# Nanobody design against a VRR-NUC domain protein

The target is a VRR-NUC domain-containing protein from Bacteroidota. The nanobody's site spans two helices rich in charged residues, a strand and nearby loops. All structures and binding effects here are computed, not measured.

Target sequence: MKSLEGKLQTECFKWFRYAYPKYKKLFYAIPNGGSRNKIEAKNLKLQGVVPGVSDTCLAVPRNGYHGLYIEFKYGKNDLSDDQEEFLDEVKKQGYATAVVWTFDEFEKVITEYLK

Starting nanobody: EVQLLESGGGLVQAGDSLRLSCAASGRTKSLQGAGWFRQAPGKEREFVAAINLIFGSTYYADSVKGRFTISRDNAKNTVYLQMNSLKPEDTAIYYCAASKISDLEELVGEEAYDYWGQGTQVTVSS

In silico complex, binder last:
């Protein structure tokens, strides 16, 4: 389970919970990855899973934004078409969005958002 | 996969204003920083201004501070450089650039940028 993206995400959550314990329950993962058989994929879609939804959300409004969605990437990986579409849609709805490839990028984004 | 197109350059007199535009097309949603650089004839390309595309904070070279304003229109995938009180020393080719990096300290350096426009000429006569 242990993609480099997953390790990065785990490290970022550990730091976030230490640095912002007040918001512990408001920064959460949206599990939408992994391979699934055709029957499971259909059931999850019927249950409301949407392709491309970002890995995490911070449900704290700030500076005119309704919240912040964050997608984690590692190395040379970039956004999929579904991920780009999702980010565009939530920006139109007044959310901030970010893509982070490193812990330092994550820390800077969160610190700036929560000033 | 990302193309940047500058527009708005031209010939003006000292004291005039110009507004440069930089329109991005292609896979733009991971772009999180943008900047303007300029190169005068016979000189090295130098930093002018940068913007954090996530939150909108900005940073300027000392030589343009108070006269130039970088801004964005996320709906149009466009970044602007409003240039007021132009001087002959502002004469240069102006390049827009875009990055996956949002940190303004890093965006001062050319190496932070993943994509570059072709440049637009600004000429300020005395």
């Amino acid at each position: 389970m242990k993609s480099l993206e997953g390790k990065l995400q785990t490290e970022c959550f550990k730091w976030f919970r230490y640095a912002y314990p007040k918001y512990k329950k408001l920064f959460y993962a949206i599990p939408n990855g992994g391979s699934r058989n055709k029957i499971e994929a259909k059931n999850l879609k019927l249950q409301g899973v949407v392709p491309g939804v970002s890995d995490t959300c911070l449900a704290v409004p700030r500076n005119g934004y309704h919240g912040l969605y964050i997608e984690f990437k590692y190395g040379k990986n970039d956004l999929s078409d579904d991920q780009e579409e999702f980010l565009d849609e939530v920006k139109k709805q007044g959310y901030a969005t970010a893509v982070v490839w490193t812990f330092d990028e994550f820390e800077k984004v969160i610190t700036e958002y929560l000033k | 996969e990302v193309q940047l197109l500058e527009s708005g350059g031209g010939l003006v007199q000292a004291g005039d204003s110009l507004r440069l535009s930089c329109a991005a097309s292609g896979r733009t949603k991971s772009l999180q920083g943008a900047g303007w650089f300029r190169q005068a004839p016979g000189k090295e390309r130098e930093f002018v201004a940068a913007i954090n595309l996530i939150f909108g904070s900005t940073y300027y070279a000392d030589s343009v501070k108070g006269r130039f304003t970088i801004s964005r229109d996320n709906a149009k995938n466009t970044v602007y450089l409003q240039m007021n009180s132009l001087k002959p020393e502002d004469t240069a080719i102006y390049y827009c650039a875009a990055s996956k990096i949002s940190d303004l300290e890093e965006l001062v350096g050319e190496e932070a940028y993943d994509y570059w426009g072709q440049g637009t000429q600004v000429t300020v006569s005395s």

Numbering runs sequentially along each chain, not by an antibody scheme. Changes are always in the binder, and each mutant builds on the running best, initially the starting nanobody.

## 1. F55V/K100M

F55 in CDR2 packs against target V109, E112 and Y113, while K100 in CDR3 forms a salt bridge with target D78 and rests on W101. The predicted outcome for binding is a steep decline. No reliable pose emerges; losing the ring, the charge or both may be responsible.

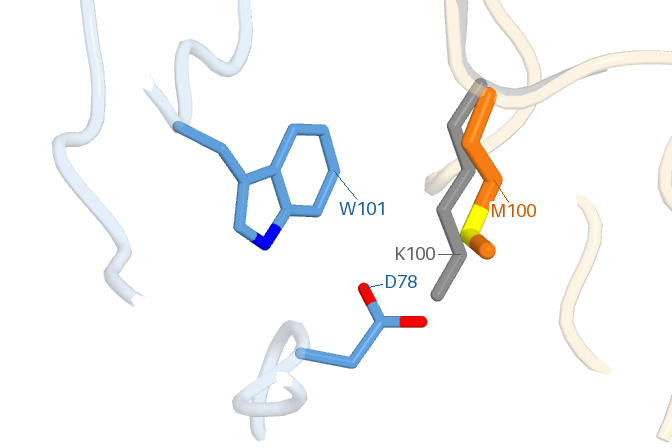
K100M near target D78 and W101, overlaid on the earlier pose, with the old side chain gray, the new one orange and target residues blue. In every panel, a dashed line is a polar contact in that particular model; the text counts only contacts that most of the models share.

## 2. F55N/D103G

F55 changes together with D103, a CDR3 residue that pairs with target K108. Set against the running best, this mutant is predicted to be a far weaker binder. Its placement is uncertain. Asparagine probably suits the largely hydrophobic patch poorly, and glycine cannot form a salt bridge.

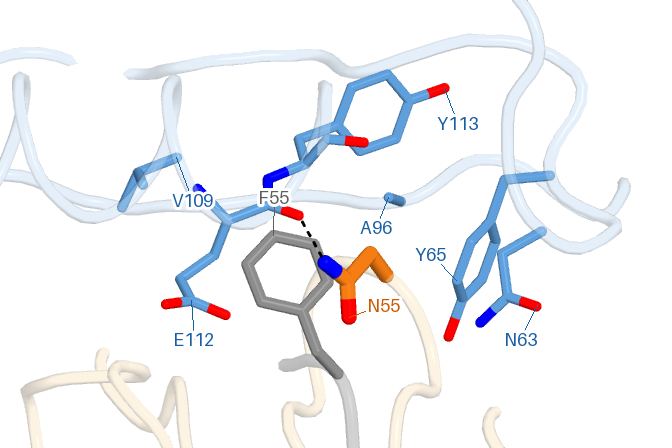
F55N with target Y65, V109, E112 and Y113.

## 3. K29Q/Q32N/S102P

In CDR1, K29 lies against target E84 and forms a salt bridge with D88, while Q32 hydrogen-bonds to the target's V99 backbone. S102 in CDR3 has no lasting contact. The modelled grip is much looser than before. With no dependable pose, asparagine's shorter reach and proline's rigidity are only possible explanations.

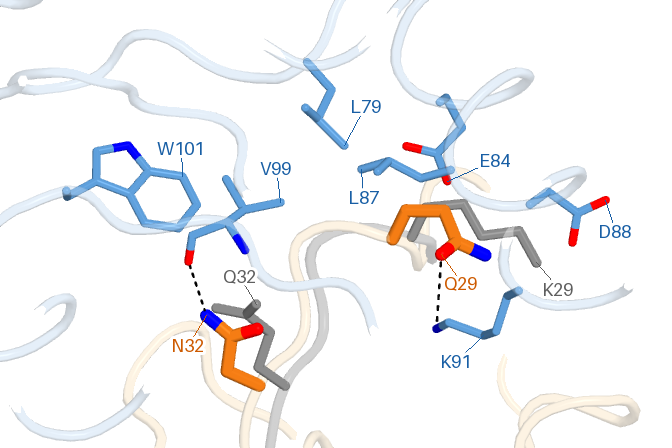
K29Q and Q32N with target E84, D88 and V99.

## 4. R27A/I54L/E106W

R27 in CDR1 pairs with target D81 and E84 and bonds to the L79 backbone. I54 in CDR2 contacts target Y65 and A98, and E106 in CDR3 pairs with target K108. Predicted binding falls sharply. No convincing complex forms, perhaps because salt bridges are removed from two loops at once.

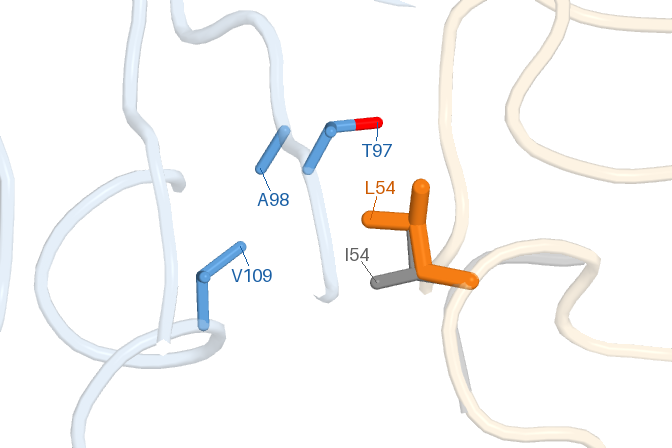
I54L, overlaid on the earlier pose, with target T97, A98 and V109.

## 5. S102I

S102, which has no steady target partner, changes alone. The mutant is predicted to bind far more weakly than the running best. It has no trustworthy pose, and the serine's contacts offer no explanation.

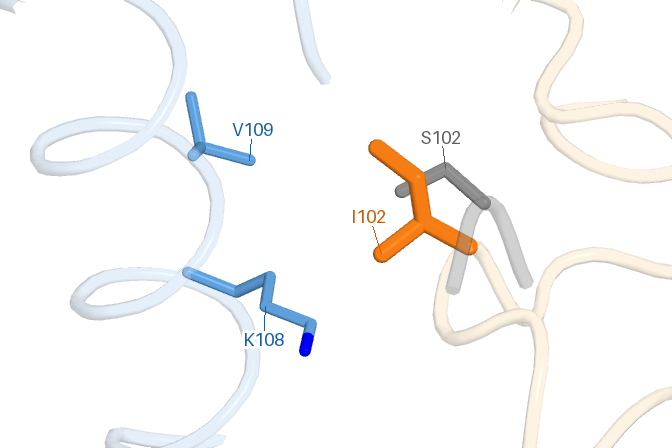
S102I with target K108 and V109.

## 6. F55M/K100L

These changes replace the ring against target V109, E112 and Y113 and the lysine paired with target D78. The computed grip is much looser. The pose is unresolved, suggesting that hydrophobic character alone cannot replace both the ring and the charge.

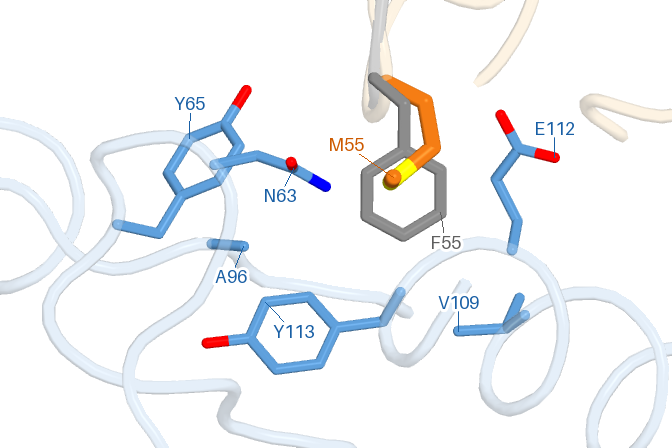
F55M, overlaid on the earlier pose, with target V109, E112 and Y113.

## 7. Q32Y/I54V

Q32 and I54 meet the target strand at V99 and A98, respectively. The expected outcome is a large decline in binding. The nanobody finds no clear placement. Tyrosine may crowd the strand, or valine may leave a gap.

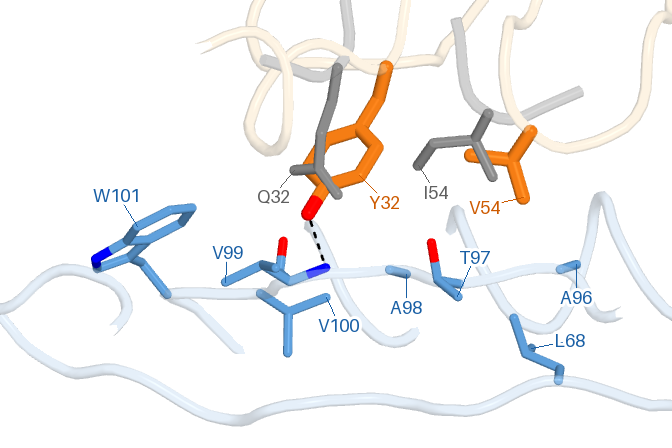
Q32Y and I54V with target T97, A98 and V99.

## 8. S30K/F55M/K100L

S30 in CDR1, which hydrogen-bonds to target D78 and touches L79, changes alongside the pair from mutant 6. The result is a much weaker predicted binder than the running best. Again no reliable pose appears, so a lysine at position 30 does not seem to rescue that pair.

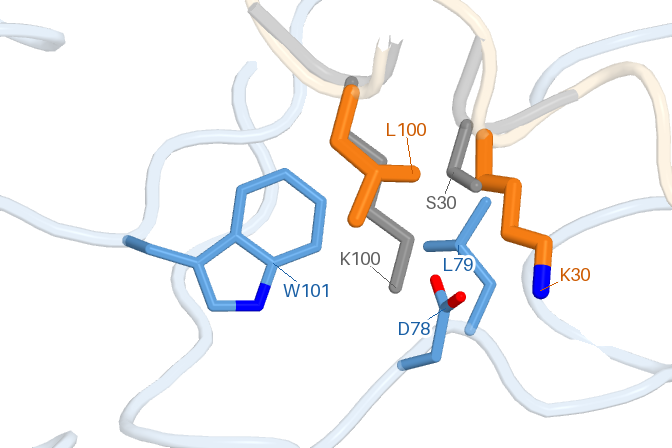
S30K and K100L, overlaid on the earlier pose, with target D78, L79 and W101.

## 9. K29A/K100R/S102I

K29 and K100 pair with target D88 and D78, respectively, while S102 has no steady partner. The predicted grip is tighter than before, and this becomes the running best.

A29 packs against target E84 and L87, and its backbone hydrogen-bonds to E84 and K91. Binder T28 also gains a backbone bond to E84. R100 keeps only the contact with target W101, and I102 grazes target E105 and V109. The binder loses S30's bond to D78, D103's packing against K108 and E106's salt bridge.

A small residue at 29 may let CDR1 settle against the helix, though no change is isolated. S102I fared badly alone, so its effect appears to depend on context.

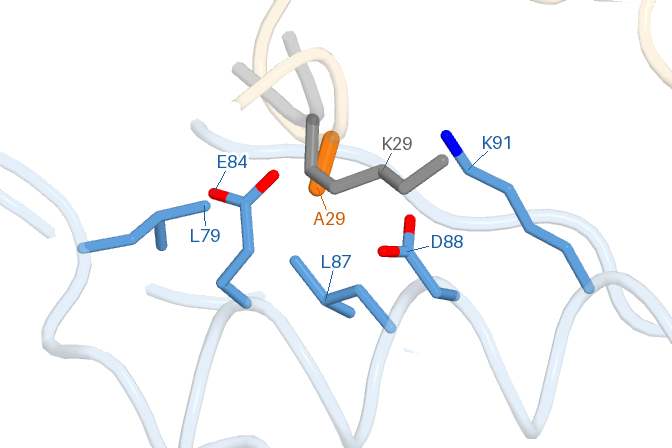
K29A with target E84, L87, D88 and K91.

## 10. R27K/R100M

R27 engages target D81, E84 and the L79 backbone, and R100 rests on target W101. The modelled outcome is a large decline in binding. K27 keeps the D81 salt bridge and packing on E84, but loses the E84 salt bridge and the L79 bond. M100 still touches W101. Arginine's branched tip probably serves more partners than lysine can, though losing the charge at 100 may also matter.

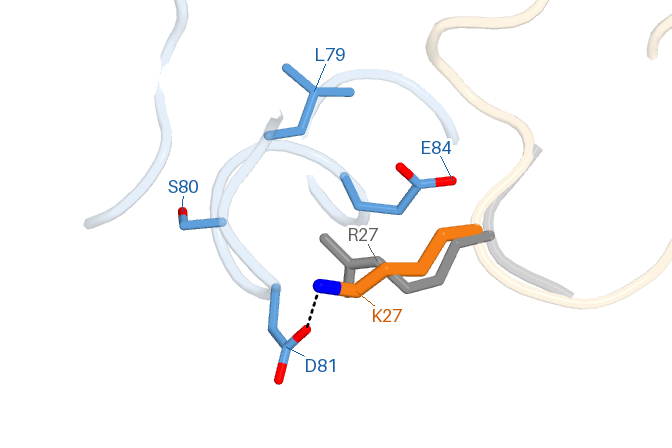
R27K with target L79, D81 and E84.

## 11. D103Y

D103 holds a salt bridge with target K108. The mutant is predicted to be a stronger binder and becomes the running best. Y103 packs against target E105 and K108 and hydrogen-bonds to the E105 backbone. A ring lying along these side chains is probably worth more than an exposed charge pair.

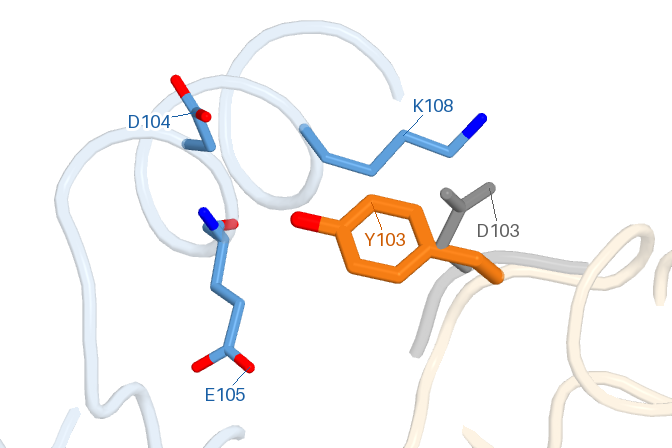
D103Y with target D104, E105 and K108.

## 12. T28P/R100K

The backbone of T28 in CDR1 bonds to target E84, and R100 lies on target W101. The computed grip tightens, and both changes are carried forward. P28 only brushes target E84 and K91, while K100 regains the D78 salt bridge and keeps W101. Binder S30 packs against target L79, and framework N77 bonds to target D88. The gain could come from the restored bridge, a stiffer CDR1 or both.

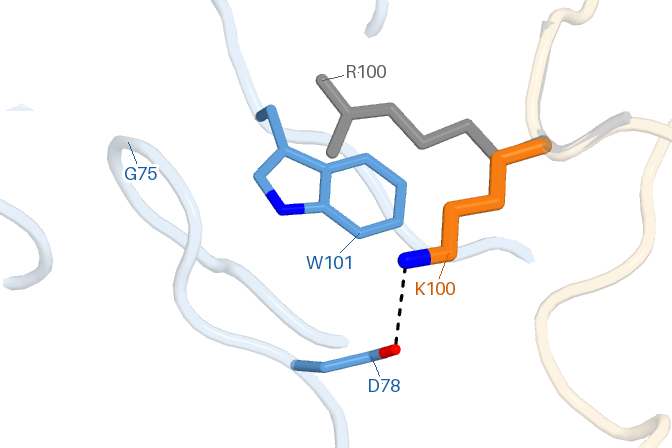
R100K with target D78 and W101.

## 13. A29R/K100R

A29 sits against target E84 and L87, and K100 contacts target D78 and W101. Predicted binding declines sharply, and no credible pose remains. Arginine at 100 was tolerated in mutant 9, so crowding at 29 is the likelier cause, though it is not isolated.

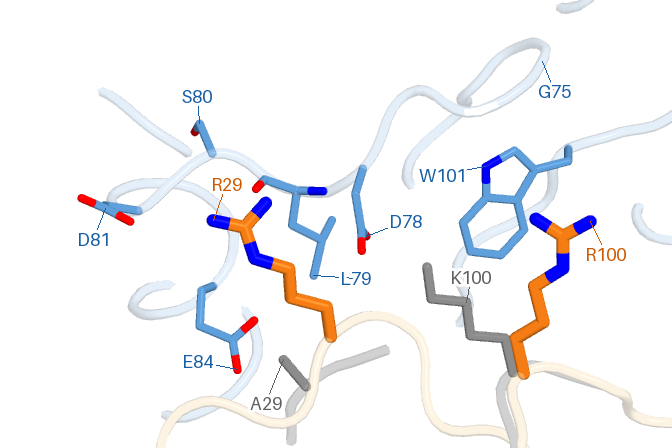
A29R and K100R, overlaid on the earlier pose, with target D78, E84 and W101.

## 14. S30E/Y103N

S30 touches target L79, and Y103 lies along target E105 and K108. Against the running best, this is a far weaker predicted binder. E30 keeps the L79 contact but brings a negative charge close to target D78, while N103 only skims K108. Repulsion and lost packing may both contribute.

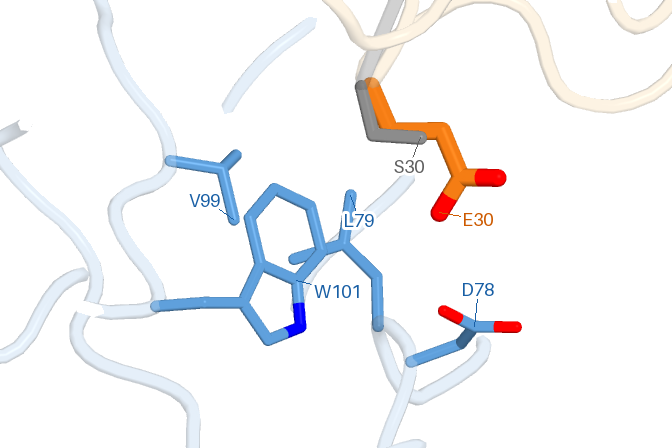
S30E with target D78 and L79.

## 15. A29Q

A29 packs against target E84 and L87, with backbone bonds to E84 and K91. The modelled grip is looser than before. Q29 keeps that packing and the backbone bond to E84, and hydrogen-bonds to target D88 and K91. Binder R27, S30 and Y103 gain contacts, but N77 loses its bond to D88. The contacts do not readily explain the decline; the longer side chain may unsettle the loop's fit.

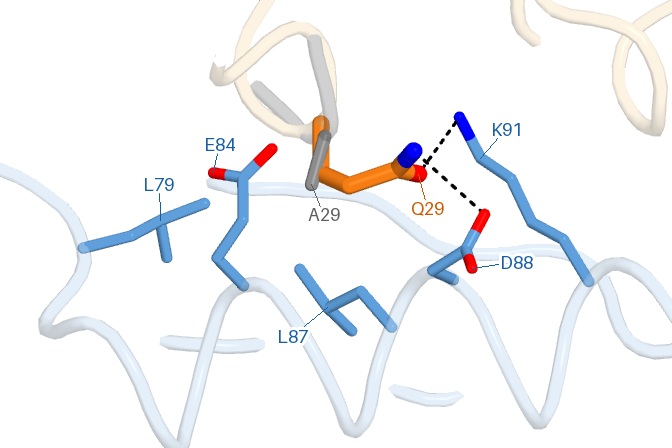
A29Q with target E84, L87, D88 and K91.

## What the target wants

The best design is mutant 12, carrying T28P/K29A/S102I/D103Y, and it is predicted to bind far better than the start.

Final nanobody: EVQLLESGGGLVQAGDSLRLSCAASGRPASLQGAGWFRQAPGKEREFVAAINLIFGSTYYADSVKGRFTISRDNAKNTVYLQMNSLKPEDTAIYYCAASKIIYLEELVGEEAYDYWGQGTQVTVSS

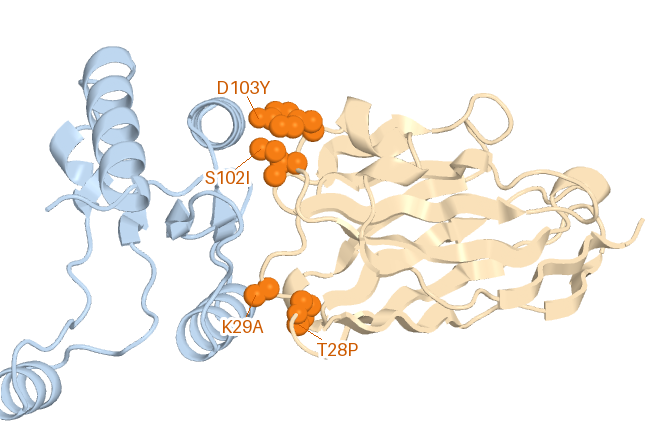
The final complex, with the target pale blue, the binder pale orange and side chains that differ from the start as orange spheres.

The predictions favor a small binder residue at 29, against target E84 and L87, and tyrosine at 103, along target E105 and K108. Single changes support both choices. P28 and I102, which now packs on the same pair as Y103, are supported only in combination.

The favored design also keeps R27 at the target's L79, D81 and E84, and K100 at its D78 and W101. Binder Q32 and I54 meet the target strand, and F55 covers target V109, E112 and Y113. These positions were only changed alongside others, so their individual importance is less certain. Framework R72, A75 and N77 add contacts with target Y65, K92 and D88, respectively.

The predictions argue against long side chains at 29, an acid at 30 near target D78, removing the rings at 55 or 103, and an uncharged residue at 100.